# Mutations in a nanobody against an SCP2 domain-containing protein

The target is an SCP2 domain-containing protein from Euteleostomi.

Target sequence: MRRSAAGHRRSDSLGAGRDDAVRSQTGGLQSDLVFAEIGRRIRDAGQELVKKVNAVFGWEISRDGRTVREWTMDLKTGGGSLRSGASKADVIFTVSDEDFMEVVKGKLNPQKAFFSGKLKVRGNIMLSQKLEAVLKDYAKL

Starting nanobody, numbered sequentially along the chain: EVQLVESGGGLVQAGGSLRLSCVASGIILEGGVNAWYRQPPGNERDWVATIVFEATAYADSVKGRFTVSRDNAKNTLYLQMNSLEPEDTATYYCWDSAENIWGQGTLVTVSS

Predicted structure:
Amino acid sequence: MRRSAAGHRRSDSLGAGRDDAVRSQTGGLQSDLVFAEIGRRIRDAGQELVKKVNAVFGWEISRDGRTVREWTMDLKTGGGSLRSGASKADVIFTVSDEDFMEVVKGKLNPQKAFFSGKLKVRGNIMLSQKLEAVLKDYAKL
Amino acid sequence: EVQLVESGGGLVQAGGSLRLSCVASGIILEGGVNAWYRQPPGNERDWVATIVFEATAYADSVKGRFTVSRDNAKNTLYLQMNSLEPEDTATYYCWDSAENIWGQGTLVTVSS
């Protein structure tokens, strides 16, 4: 069931609950791997990202209308960091897992997502202009 | 304060197995993105595997042979390495995104 990672014996064929071995292959949200890639970019080029963004981004990822993941992406201090959970942030983006993946893949324009209510923004909305810097080049996930 | 310590490296014959451990102190691994990297002799540090919550991802060169896992009660990240090949010879490092830190590394040498 896993796509490009076919070497893993993982599939999600049951549809509910994700506590078995199938879940550990593909478990979690699609966006989890994108945040993992962003974390690696922070490792590799965090000081450059901090200089460009100079802000703390909060993320609320939803599924079925409920927030199921929270991320705090600190691109303001030190070499940057990424941790799960809510913390004080300069801007908070709320988006479903599916719509987040569409934005990352370039299939959903962030501005259009905002105006249609698929992407909600709280706090310093001017920081939305920096989303491209944060989300760049993750389409192949 | 915050520290990641790898262990479990050593000399192993091709086809063999090893399990690496990374024990964290000063941070909770479950709340971050955790990864294994490796640096072959004379080469750059390459990504090996990532675990975030229940999701995992692997470099193509190790898919089907390596398994990353995390024991949250022990605050420990693992890398189970099976069917080892000489090309797997490297110093292996664990990494955590919440503090953006590395461990000191553990050397794995795979002999033919």

All structures here are modeled, and every effect on binding is a prediction from them, not a measurement.

Mutant 1. Valine goes in place of the nanobody's Phe53, a CDR2 residue that lies against Arg69, Trp71 and Ser84 on the target's strands. Predicted affinity is lower than for the starting design. The mutant has no reliable pose, but valine is probably too short to cover the surface that an aromatic ring reaches.

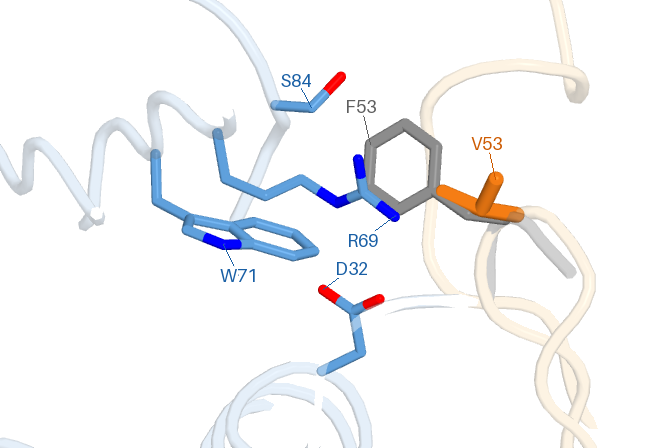
Valine in place of Phe53, overlaid on the earlier pose near target Asp32, Arg69, Trp71 and Ser84, with the old side chain gray, the new one orange and the target's residues blue. Dashes in these pictures mark polar contacts in a single prediction; the text counts only contacts that most of the models share.

Mutant 2. This mutant has leucine in place of Glu54 in CDR2 and serine in place of Asn100 in CDR3. Glu54 only grazes the target's Gly27 and Gly28, while Asn100 brushes its Ile42, Arg43, Gly79 and Gly80. The pair comes out far behind the starting design in the prediction. The model cannot place it with confidence, and neither mutation can be blamed separately.

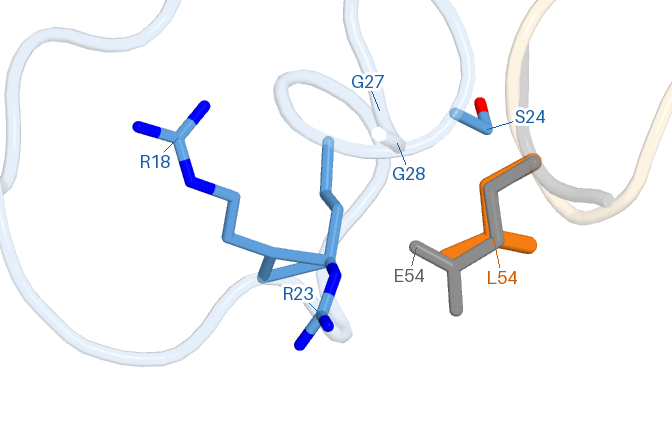
Leucine in place of Glu54, overlaid on the earlier pose near target Ser24, Gly27 and Gly28.

Mutant 3. Alanine is put in place of Thr50, a CDR2 residue in faint contact with the target's Ala36. By the model, this mutant is much less likely to bind. No dependable pose emerges, and so light a contact does not explain the loss. Threonine may help support the nanobody's own structure.

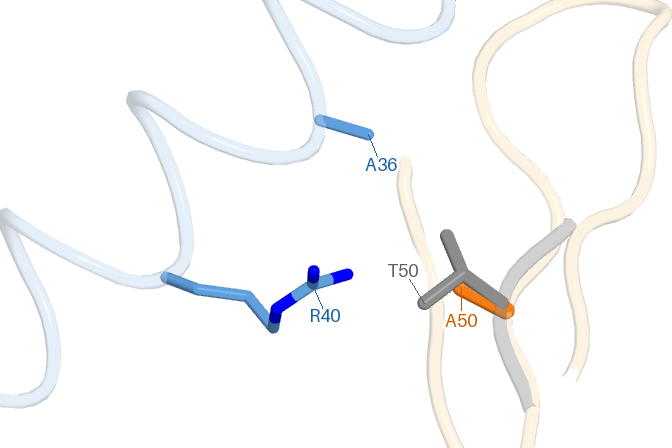
Alanine in place of Thr50, overlaid on the earlier pose near target Ala36 and Arg40.

Mutant 4. The mutation is glycine in place of Ala98 in CDR3. The alanine rests against the target's Arg83 and uses its backbone to hydrogen-bond with that residue and with the backbone of Leu82. Predicted affinity is higher, and this becomes the best design so far. Gly98 keeps only the Leu82 bond, and the nanobody's Tyr37 loses contact with target Arg40. The contacts do not account for the gain, though glycine's flexibility may let the loop follow the target strand with less strain.

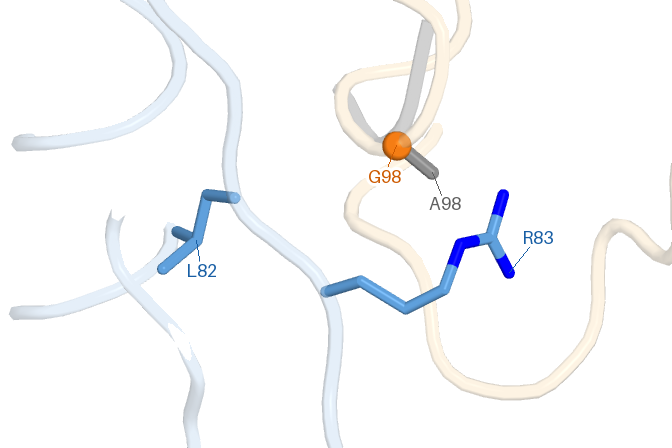
Glycine in place of Ala98, beside target Leu82 and Arg83.

Mutant 5. Isoleucine stands in place of Val52, which sits in CDR2 against the target's helical Asp32 and Ala36 and its strand residue Trp71. The mutant falls far behind the best design so far in the prediction. Its pose is uncertain, but the added carbon may be hard to accommodate between helix and strand.

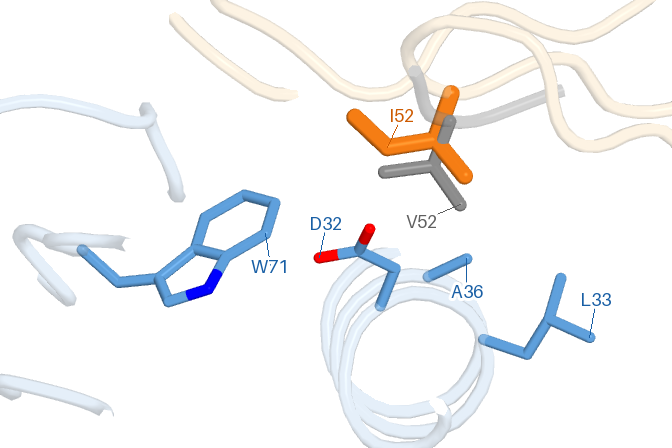
Isoleucine in place of Val52, near target Asp32, Leu33, Ala36 and Trp71.

Mutant 6. Asparagine in place of Gly32 in CDR1 is combined with valine in place of Ala55 in CDR2. The glycine scarcely reaches the target's Arg83, and the alanine touches its Leu33. The model finds the combination more likely to bind, and both mutations are carried forward. Asn32 hydrogen-bonds to the backbone of target Ser84, while Val55 spreads over target Gly28, Asp32 and Leu33. Meanwhile the nanobody's Gly31 gives up its bonds to Ser84, and its Val52 leaves Ala36. The new polar link, the broader packing or both could be responsible.

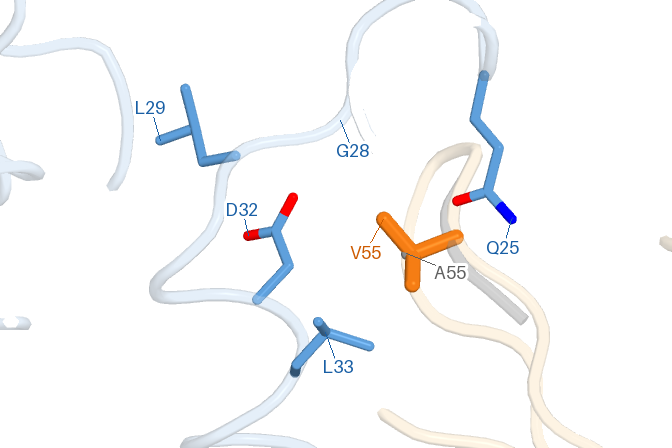
Valine in place of Ala55, near target Gly28, Asp32 and Leu33.

Mutant 7. Leucine goes in place of Asn100, which in the best design so far hydrogen-bonds to the backbone of the target's Gly79 and Gly80. Predicted affinity is much lower. Leu100 lies against target Gly78 and Gly79, but its side chain cannot form hydrogen bonds. The exposed backbone of this glycine-rich loop probably needs a polar partner.

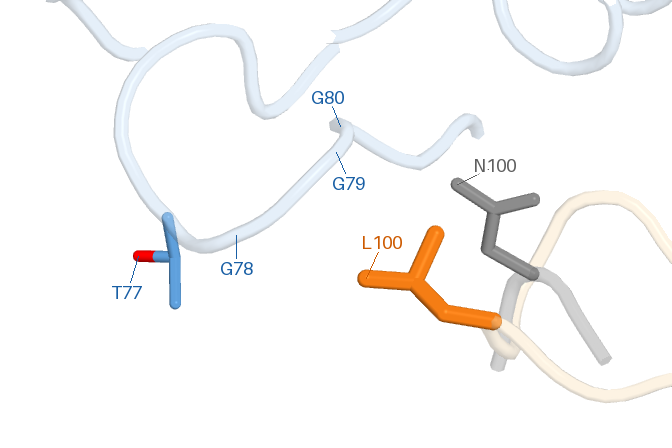
Leucine in place of Asn100 near target Gly78, Gly79 and Gly80, with the earlier nanobody overlaid on the new pose.

Mutant 8. Here threonine is in place of Ser97, a CDR3 residue that nestles against the target's Leu82 and bonds to its backbone through both main chain and side chain. By the model, binding becomes far less likely, and no convincing pose is found. Threonine retains the hydroxyl, so its extra methyl group may crowd the closely paired backbones.

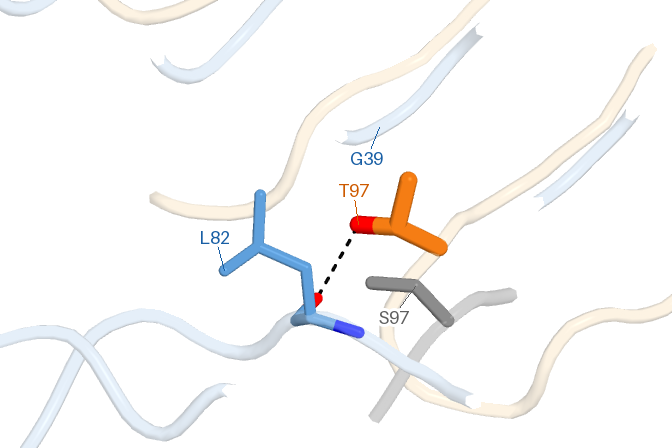
Threonine in place of Ser97, near target Gly39 and Leu82.

Mutant 9. The mutation is leucine in place of Ala57, a CDR2 residue with no consistent target contact. It comes out far ahead in the prediction and joins the best design so far. The pose shifts, and Leu57 meets the target's Leu33, which the nanobody's Val55 now leaves. The nanobody's Trp47 and Glu54 also part from target Arg40 and Gly27, respectively. The longer side chain plausibly buries hydrophobic surface on the helix that alanine cannot reach.

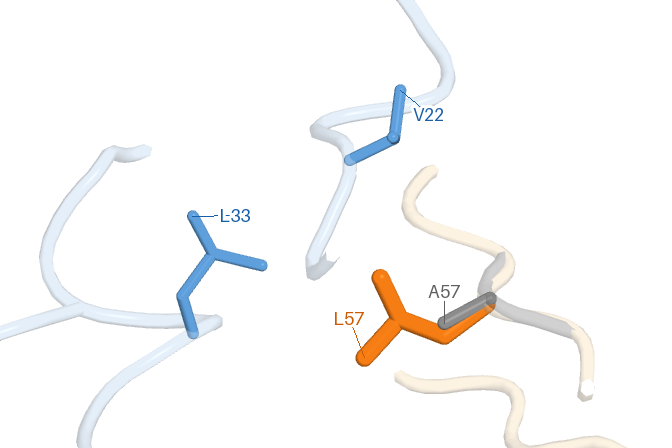
Leucine in place of Ala57 near target Val22 and Leu33, with the earlier nanobody overlaid on the new pose.

Mutant 10. Isoleucine in place of Val52 is tried on this updated design, where the valine touches the target's Asp32 and Trp71. Predicted affinity is lower. Ile52 keeps both contacts and adds target Phe35 and Ala36, but the nanobody moves. Together with mutant 5, this suggests that extra bulk here disturbs the overall fit, even when it touches more of the target.

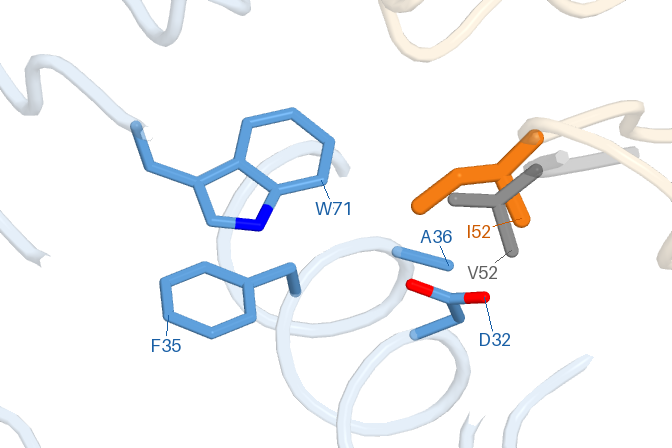
Isoleucine in place of Val52, among target Asp32, Phe35, Ala36 and Trp71.

Mutant 11. Asparagine is put in place of Trp95, a CDR3 residue lying over Gly39 and Arg43 of the target's helix. The mutant comes out behind in the prediction. Asn95 reaches only Arg43, and the pose changes. Among other rearrangements, the nanobody's Tyr37 switches its hydrogen bond from target Arg43 to Asp44, and its Asn100 loses the bond to Gly79. A broad ring probably fills the space above Gly39 better than a small amide can.

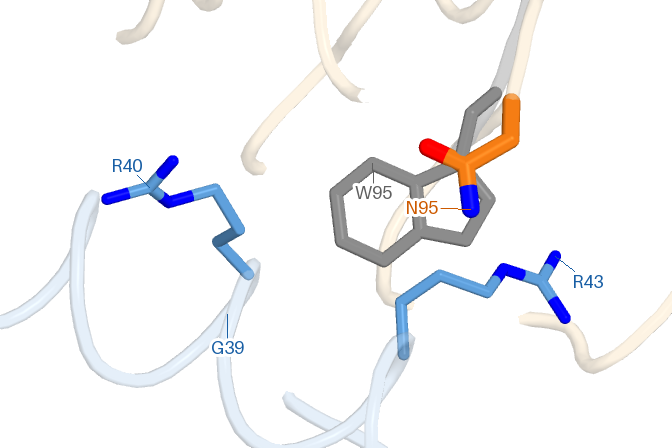
Asparagine in place of Trp95, near target Gly39, Arg40 and Arg43.

Mutant 12. Glutamate goes in place of Thr56 in CDR2, which only skims the target's Ser24 and Gln25. Predicted affinity is essentially unchanged, and the mutation is not kept. In a shifted pose, Glu56 just grazes target Ala21, and the nanobody's Glu54 approaches the similarly charged target Asp32. Position 56 seems too peripheral for this exchange to matter much.

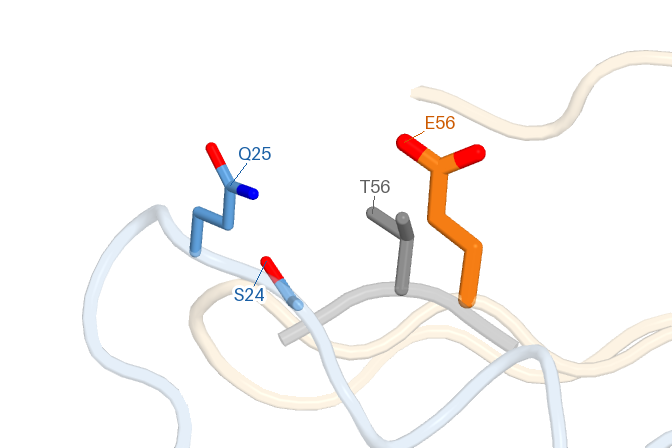
Glutamate in place of Thr56, near target Ser24 and Gln25.

Mutant 13. This mutant has tyrosine in place of Phe53, whose ring now contacts the target's Arg69 and Trp71. The prediction puts it about level with the best design so far, which retains phenylalanine. Tyr53 preserves both contacts, touches target Asp32 and hydrogen-bonds to target Ser84. The pose moves, however, and the nanobody's Tyr37 again trades Arg43 for Asp44. Given the result with valine, the ring appears to matter, while the hydroxyl brings no net benefit.

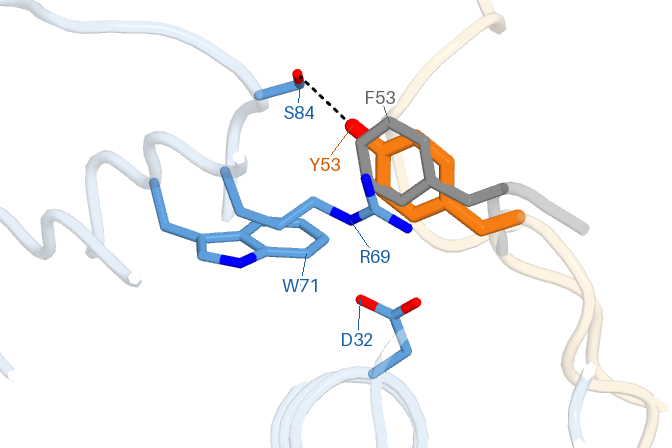
Tyrosine in place of Phe53, with target Asp32, Arg69, Trp71 and Ser84.

Mutant 14. Leucine stands in place of Gly31, a CDR1 residue now only lightly touching the target's Trp71 and Ser84. The mutant is much less likely to bind, by the model. The pose shifts and the backbone of Leu31 hydrogen-bonds to target Ser84, so the contacts do not explain the loss. The loop may rely on a conformation that glycine adopts more easily.

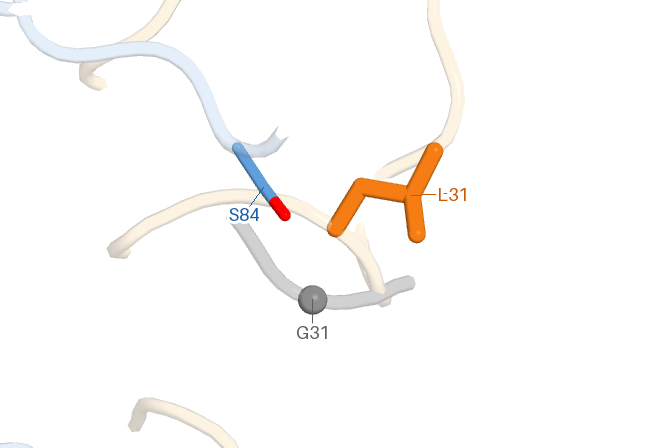
Leucine in place of Gly31 beside target Ser84, with the earlier nanobody overlaid on the new pose.

Mutant 15. Tyrosine goes in place of Asn100, the CDR3 partner of the target backbone at Gly79 and Gly80. Predicted affinity is far lower. The pose changes, and Tyr100 leans on Gly79 without making either hydrogen bond. As with leucine, packing seems a poor substitute for a well-placed amide.

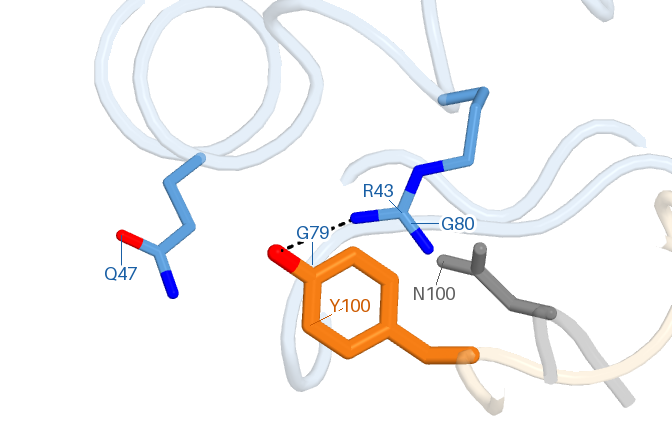
Tyrosine in place of Asn100 near target Arg43, Gly79 and Gly80, with the earlier nanobody overlaid on the new pose.

The best design overall is mutant 9, which carries Asn32, Val55, Leu57 and Gly98. Its interface is modeled with confidence, and its predicted affinity is much higher than that of the starting nanobody.

Final sequence: EVQLVESGGGLVQAGGSLRLSCVASGIILEGNVNAWYRQPPGNERDWVATIVFEVTLYADSVKGRFTVSRDNAKNTLYLQMNSLEPEDTATYYCWDSGENIWGQGTLVTVSS

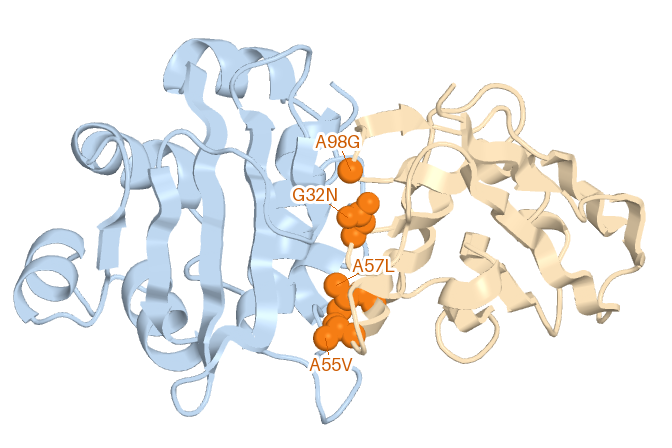
The final complex, with the target pale blue, the nanobody pale orange and the side chains that differ from the start as orange spheres.

The predictions favor a nanobody that combines hydrophobic packing on the target's helix with hydrogen bonds to its exposed backbone. For packing, they favor leucine at nanobody position 57 against target Leu33, valine at 52 beside Asp32 and Trp71, an aromatic ring at 53 against Arg69 and Trp71, and tryptophan at 95 over Gly39 and Arg43. The nanobody's Val33 adds contact with Ala36 and Trp71, and its Tyr37 and Trp102 flank Arg43, although none of these three is varied here.

Along the target's strand and adjoining loop, the model prefers small or polar nanobody residues: serine at 97 and glycine at 98 against Leu82 and Arg83, and asparagine at 100 for the backbone of Gly79 and Gly80. The nanobody's Glu99 forms a salt bridge with Arg83. Its Asn32 bonds to the backbone of Ser84, but is favored only as part of a pair with Val55.

The predictions argue against added bulk at nanobody positions 31, 52 and 97, against trimming Thr50, Phe53 or Trp95, and against exchanging the hydrogen bonds of Asn100 for larger packing groups.